# Fitting a minibinder to methionine sulfoxide reductase MsrA

A surface that mixes acidic, small polar and hydrophobic side chains poses a chemical problem: a binder must cover the greasy parts without stranding polar groups that lose their water. This site on peptide methionine sulfoxide reductase MsrA, an enzyme that repairs oxidized methionine, presented such a mixture to a 63-residue minibinder.

Target sequence: MRHSVLDTPLQGPFPDDTRKAMFGLGCFWGAERKFWQTEGVFTTAVGYAAGHTSSPTYEEVCSGLTGHNEVVLVVYRPARVTYAELLEVFWESHDPTQGMRQGNDRGTQYRSGIYYFDDAQQQLATESLTRYQGALDDAGYDPITTKIIAAPPFYYAEDYHQQYLAKNPGGYCGLGGTGVSCPTGVTQSG

Starting binder: MVREFDTLEEALRFLRQLLERFRRVYGPDSPGYLERQRAFFNNGFYAERLDDGRWRVYYEYPQ

This is the structural model for those sequences.
Amino acid sequence: MRHSVLDTPLQGPFPDDTRKAMFGLGCFWGAERKFWQTEGVFTTAVGYAAGHTSSPTYEEVCSGLTGHNEVVLVVYRPARVTYAELLEVFWESHDPTQGMRQGNDRGTQYRSGIYYFDDAQQQLATESLTRYQGALDDAGYDPITTKIIAAPPFYYAEDYHQQYLAKNPGGYCGLGGTGVSCPTGVTQSG
Amino acid sequence: MVREFDTLEEALRFLRQLLERFRRVYGPDSPGYLERQRAFFNNGFYAERLDDGRWRVYYEYPQ
Repeated sequence: MRHSVLDTPLQGPFPDDTRKAMFGLGCFWGAERKFWQTEGVFTTAVGYAAGHTSSPTYEEVCSGLTGHNEVVLVVYRPARVTYAELLEVFWESHDPTQGMRQGNDRGTQYRSGIYYFDDAQQQLATESLTRYQGALDDAGYDPITTKIIAAPPFYYAEDYHQQYLAKNPGGYCGLGGTGVSCPTGVTQSG
Repeated sequence: MVREFDTLEEALRFLRQLLERFRRVYGPDSPGYLERQRAFFNNGFYAERLDDGRWRVYYEYPQ
């Protein structure tokens, strides 16, 4: 199966110069689009993770009975886009203070999550949460509810969910951020 | 409406019955079916695990 926008494989093995990232930030239709539109992303896929059943289906996940989150798998080239830059897309693309919902989408499958594949990702994710929490505090938002955990098994969602918003231009996903920019450290004082 | 179940498998079986009704009501080949299904779960279905290990499901019957 190939990515309908990027024309890359949806499943591995992936090229040696790529790395994986995984996020939950609400409806995975809109989440996938945010990442495939990011320069340096090789491929994306949507799926389910962080629940307690194997081989979940969309309907089972939507019920809340399985505990699975809707997640996006992002395969990227670090030479073209950094994990830190993917974290900026993550933080700015949803409201991470909403617990078991995202906007009008209510359910545990819409919770905010960062699922790291190595210690460097864990460190960067943790530092980014602290930084973004400070910016949200200044803007009057509630505490971040995002969970940062080691990446659990990823279960590919059904083919009709992959690149849903590209395949269905009239489709809807109300994913939107807080309007608060993620602070960067790119400018040194001096 | 509210139902309670002793096990996860019983709750999942009930879910499958509701989804069969949903498919009969809306037609799985209709335009916007997945969006309608998503709205059903957003607004018409909620499940929680009780302290004693049972499952409670709040739902709207598809009509």

All structures and binding outcomes here were computed, and none was measured. Each trial was built on and compared with the best design so far, called the reference. Changes always refer to the binder.

## Trial 1

The changes were R to K at position 38 and F to Q at position 41, both in helix 2. R38 had lain against target W29 and formed a salt bridge with D105, while F41 covered target E59, C62 and S63.

If both were applied, binding was predicted to drop sharply. The binder could not be placed reliably, so the damage could not be traced to either change.

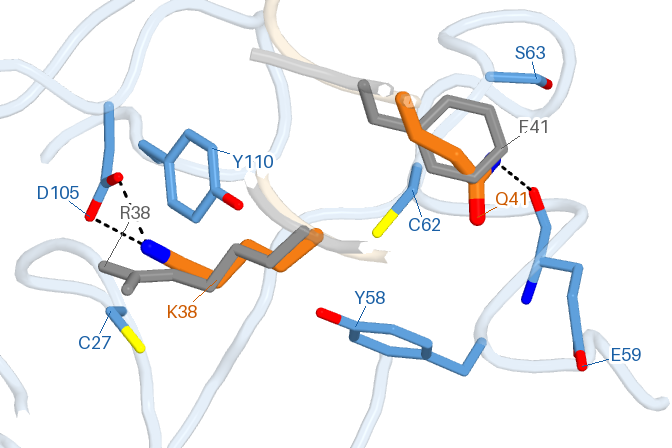
R to K at position 38 and F to Q at position 41 near target C62, S63 and D105, with old side chains gray, new ones orange and target residues blue. Here and below, any dashes link polar atoms that lie close in one sampled model; some don't hold up in repeat predictions, and the text doesn't count them.

## Trial 2

Q to L at position 37, in helix 2, replaced a side chain that touched and hydrogen-bonded to target E59.

The computed call was much better, and this design became the reference. L37 lay against both Y58 and E59 of the target. Covering an aromatic ring and the carbon stem of a glutamate was probably worth more than the hydrogen bond.

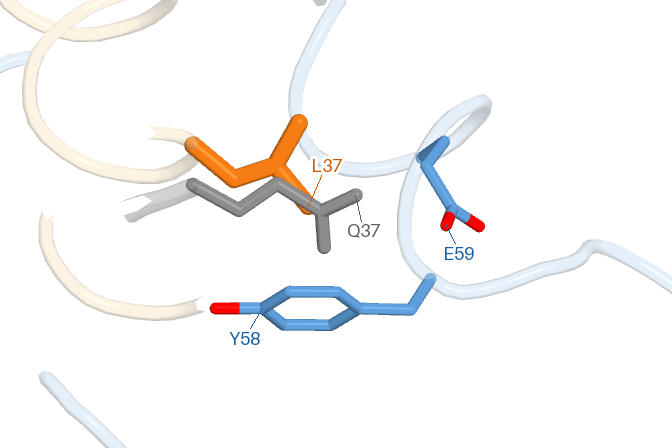
Q to L at position 37 beside target Y58 and E59.

## Trial 3

L to I at position 15, in helix 1, altered a residue touching target E60, S63 and L65.

The change was annotated as strongly reducing predicted affinity. I15 only grazed target S63 and L65, and binder A11 lost contact with L65. Isoleucine's particular shape may have disturbed how the helix sat.

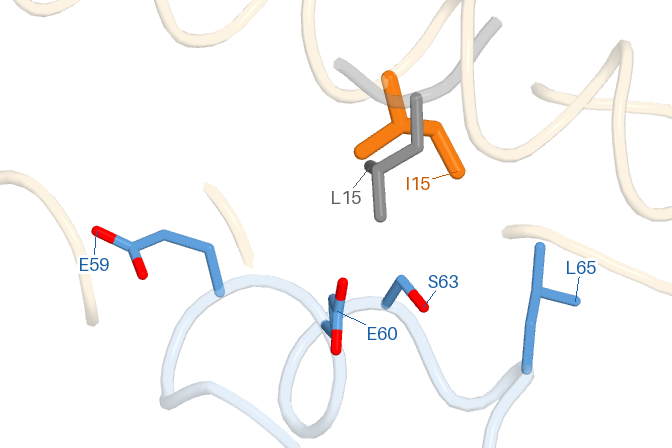
L to I at position 15 near target E60, S63 and L65.

## Trial 4

This trial combined R to Y at position 16, L to F at position 34 and F to W at position 41. On the target, R16 had paired with E60, L34 had touched W29, Y160 and Y164, and F41 had covered E59, C62 and S63.

When these entered the reference, modelled binding weakened greatly. Y16 hydrogen-bonded to target E60 and F34 traded Y164 for Y58 and H161, but W41 reached only C62. Added aromatic bulk may have fitted poorly, though no one change could be blamed.

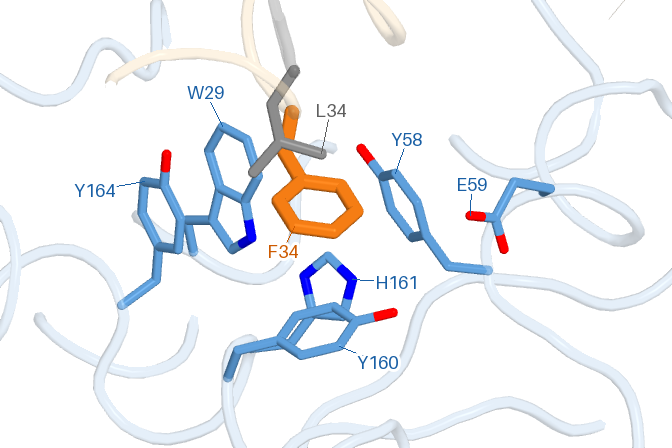
L to F at position 34 among target W29, Y58, Y160, H161 and Y164.

## Trial 5

The changes were R to K at position 23, which had no lasting target contact, and A to S at position 47, in strand 2, which touched target L65.

In this variant, the predicted hold was stronger, and it became the reference. K23 made no lasting contact either, while S47 kept target L65 and hydrogen-bonded to the backbone of S63. Satisfying a backbone group with a small hydroxyl was a plausible explanation, but the two changes were never separated.

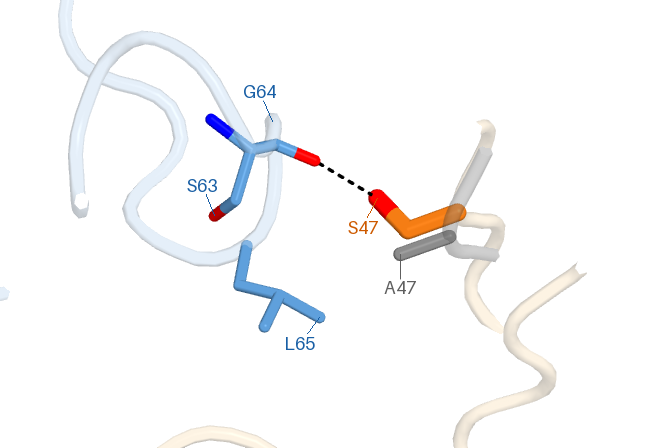
A to S at position 47 beside target S63, G64 and L65.

## Trial 6

This trial made L to Y at position 8, R to K at position 16 and F to M at position 41. L8 had touched target L65, R16 had only brushed E60, and F41 had covered E59, C62 and S63.

If all three were applied, binding was expected to fall steeply. Y8 additionally reached target H52 and T53, but K16 lost E60 and M41 lost E59. Binder L12 also left target L65, suggesting that helix 1 had shifted.

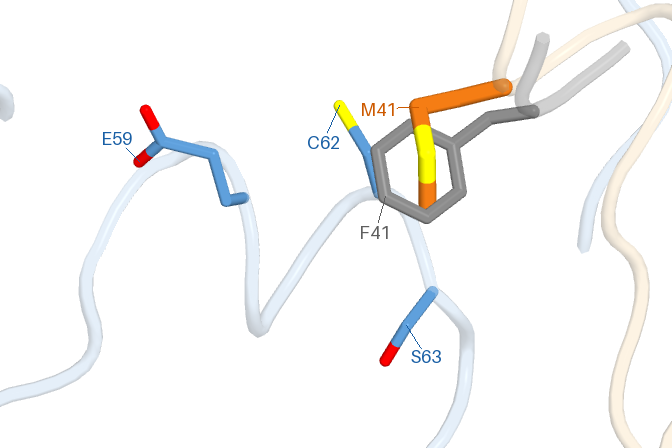
F to M at position 41 near target E59, C62 and S63.

## Trial 7

V to I at position 2 altered a strand 1 residue with no persistent target contact.

The predicted call was no real difference, and the reference stood. I2 also stayed clear of the target, which likely explained the result.

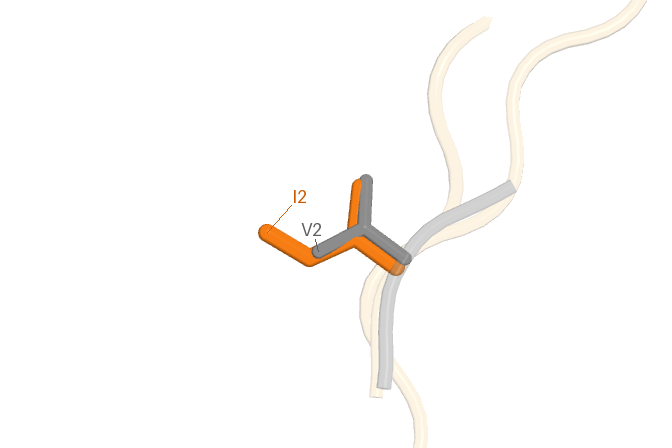
V to I at position 2, with no target residue close enough to draw.

## Trial 8

The changes were L to N at position 8, L to I at position 34 and W to T at position 55. L8 and W55 had both contacted target L65, and L34 had met W29, Y160 and Y164.

The set was annotated as greatly lowering predicted affinity. N8 hydrogen-bonded to the backbone of target L65, but T55 scarcely reached that residue and I34 lost Y164. Reduced hydrophobic cover was a likely cost.

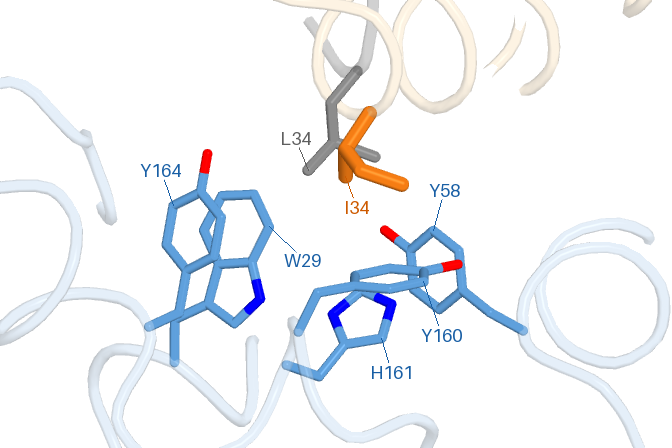
L to I at position 34 near target W29, Y160 and Y164.

## Trial 9

L to V at position 37 shortened the side chain lying against target Y58 and E59.

When it was introduced, predicted binding weakened. V37 kept both partners and added target C62, while binder L12 lost target E60. The shorter side chain may have pulled the binder into a less favorable position.

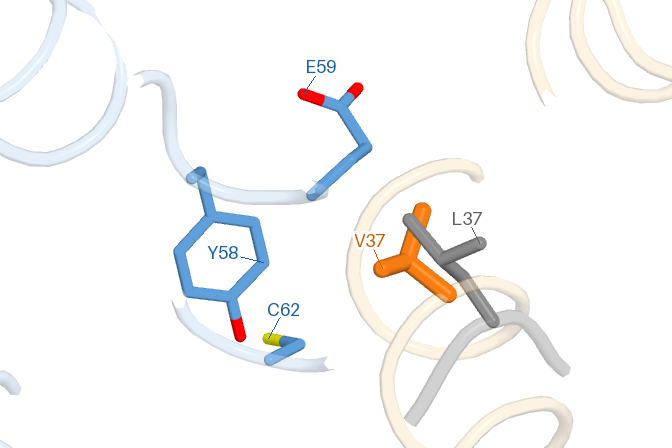
L to V at position 37 near target Y58, E59 and C62.

## Trial 10

This trial combined L to F at position 8, A to R at position 11 and F to L at position 45. L8 and A11 had touched target L65, and F45 had touched S63.

In this variant, the modelled hold was far weaker, and no dependable bound arrangement emerged. Crowding around target L65 was one possible, unconfirmed cause.

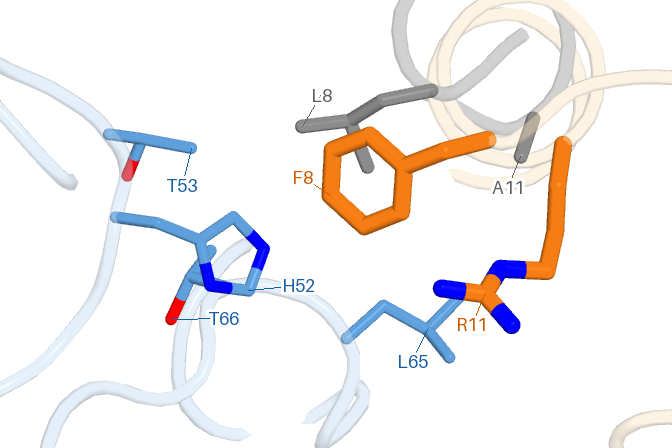
L to F at position 8 and A to R at position 11 near target H52, T53, L65 and T66.

## Trial 11

F to W at position 41 enlarged the ring covering target E59, C62 and S63.

If this change alone was applied, binding was predicted to fall sharply. The binder's placement became uncertain, suggesting that the indole did not fit where the phenyl ring had. This change could have been enough to explain trial 4.

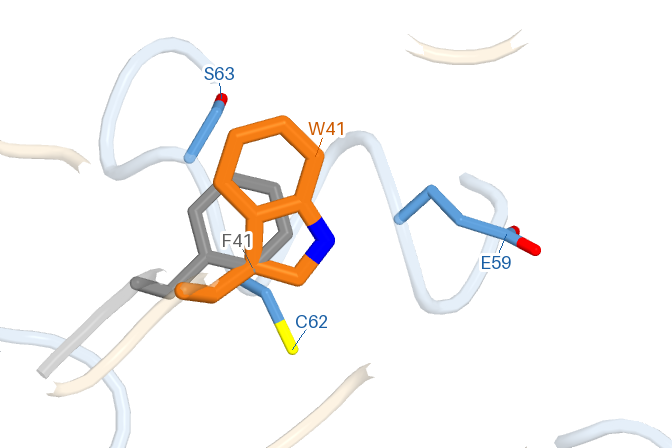
F to W at position 41 near target E59, C62 and S63.

## Trial 12

The changes were R to Y at position 16, which had lightly touched target E60, and F to I at position 41, which had covered E59, C62 and S63.

The computed call was much worse. Y16 hydrogen-bonded to target T57 and E60, but I41 lost S63 and binder L37 lost target Y58. The new polar contacts apparently could not offset the poorer fit.

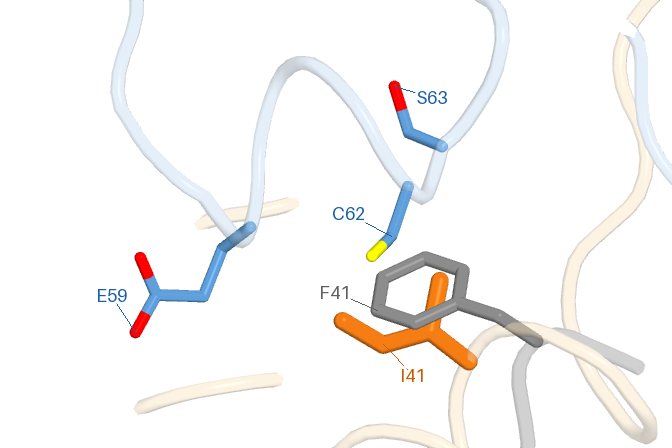
F to I at position 41 near target E59, C62 and S63.

## Trial 13

L to R at position 12 put a positive charge into helix 1, where leucine had touched target E60 and L65.

It was annotated as strongly reducing predicted affinity. R12 formed a salt bridge with target E60 and kept L65, while binder L15 lost E60. Stripping water from a charge beside a hydrophobic patch may have cost more than the ion pair returned.

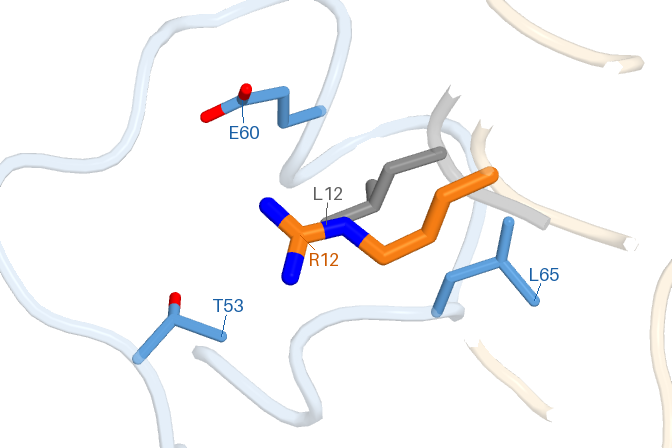
L to R at position 12 near target T53, E60 and L65.

## Trial 14

L to M at position 37 placed an unbranched side chain where leucine had met target Y58 and E59.

When it entered the reference, modelled binding weakened. M37 kept both partners, but binder F41 lost target E59. Flexible methionine perhaps filled the space less snugly.

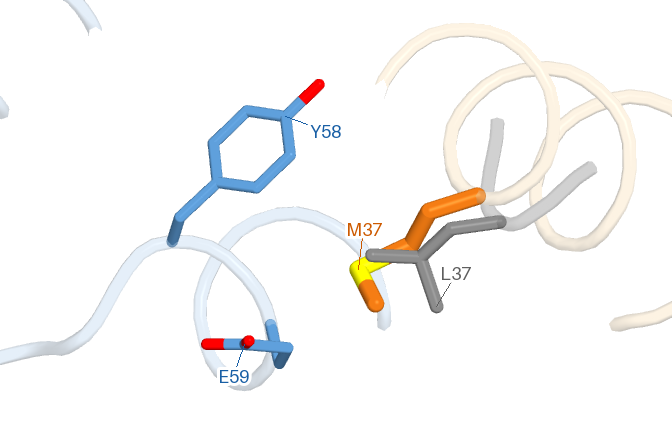
L to M at position 37 beside target Y58 and E59.

## Trial 15

L to I at position 37 moved the branch point of the side chain touching target Y58 and E59.

In this variant, the predicted hold was much weaker. I37 kept the same partners and binder L12 lost target E60, too little to explain so large a drop. Together with trials 9 and 14, this suggested that leucine's exact shape mattered.

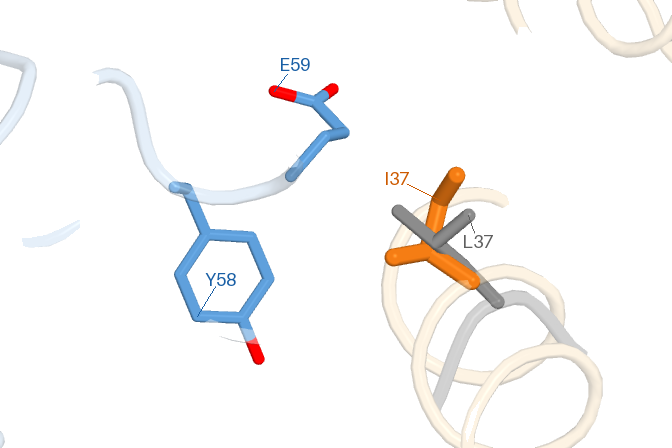
L to I at position 37 beside target Y58 and E59.

## Trial 16

The changes were L to V at position 15, L to V at position 19 and W to Y at position 55. On the target, L15 had touched E60, S63 and L65, L19 had touched E59, and W55 had touched L65.

If all three were applied, binding was predicted to rise, and this design became the reference. V15 kept only target S63, V19 and Y55 retained their partners, and binder E35 gained contact with target Y164. The contacts did not clearly explain the gain, though trimming several side chains together may have let the binder settle better.

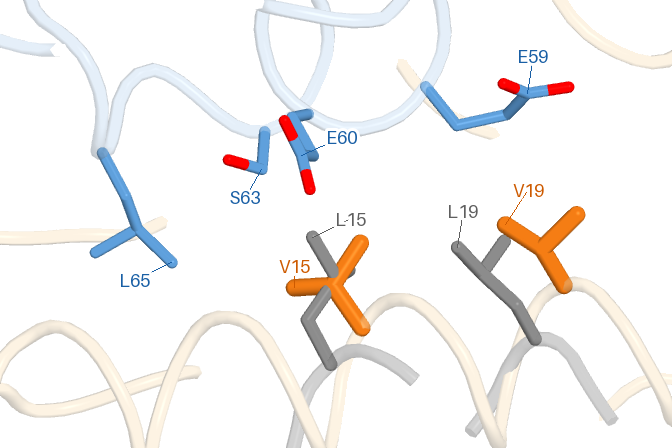
L to V at positions 15 and 19 near target E59, E60, S63 and L65.

## Trial 17

This trial made R to H at position 16 and R to M at position 38. R16 had formed a salt bridge with target E60. R38 had touched target C27 and W29, paired with D105 and hydrogen-bonded to the backbone of Y172.

The predicted call was essentially no difference, so the reference stood. H16 hydrogen-bonded to target E60, and M38 lay against C27, W29, D105, Y110 and Y172. These contacts may have compensated for both lost salt bridges.

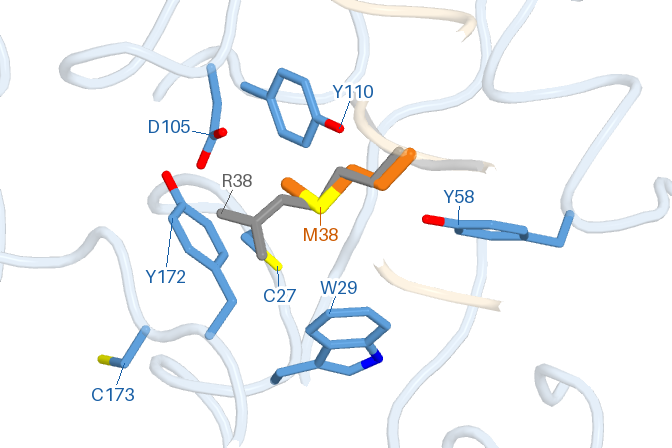
R to M at position 38 among target C27, W29, D105, Y110 and Y172.

## Trial 18

The changes were V to I at position 19, R to K at position 38 and F to I at position 41. On the target, V19 had touched E59, R38 had engaged C27, W29, D105 and Y172, and F41 had covered C62 and S63.

The set was annotated as greatly reducing predicted affinity. I19 kept target E59 and K38 kept the salt bridge, but K38 lost the bond to Y172 and I41 lost S63. Either loss could have contributed.

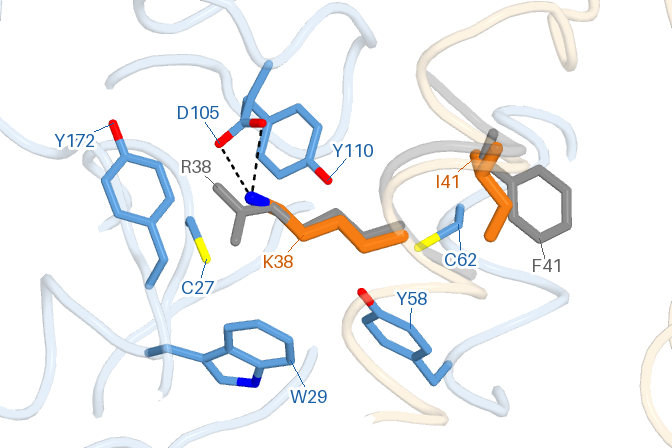
R to K at position 38 and F to I at position 41 near target W29, C62, D105 and Y172.

## The best design

The design from trial 16 was the best overall, carrying the changes from trials 2, 5 and 16. It was predicted to bind far better than the start, with a confidently modelled interface.

Final binder: MVREFDTLEEALRFVRQLVERFKRVYGPDSPGYLERLRAFFNNGFYSERLDDGRYRVYYEYPQ

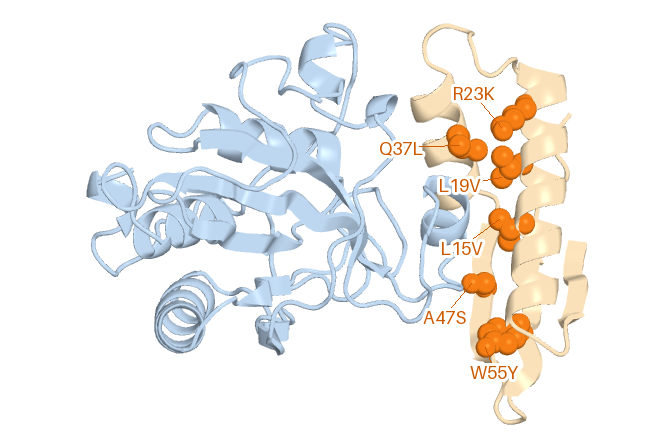
The final complex, with the target pale blue, the binder pale orange and side chains that differ from the start as orange spheres.

## What this target wants

The predictions favored leucine at binder position 37, against target Y58 and E59, over glutamine, valine, methionine and isoleucine. They also favored phenylalanine at position 41, over target C62 and S63. Every variant replacing it fared far worse, although only tryptophan was tested alone.

Around target L65, the favored arrangement was a largely hydrophobic collar of binder L8, A11, L12 and Y55, with S47 bonding to the backbone of target S63. Valines at positions 15 and 19 were supported only as a package with Y55.

Binder L34 and E35 met the aromatic patch around target W29 and Y164, while R38 and N42 engaged target D105. Positions 16 and 38 tolerated histidine and methionine together, so their salt bridges appeared replaceable.

The predictions argued against arginine at position 12, isoleucine at 15 or 37, and tryptophan at 41. Overall, they favored closely fitting shapes over added bulk or charge.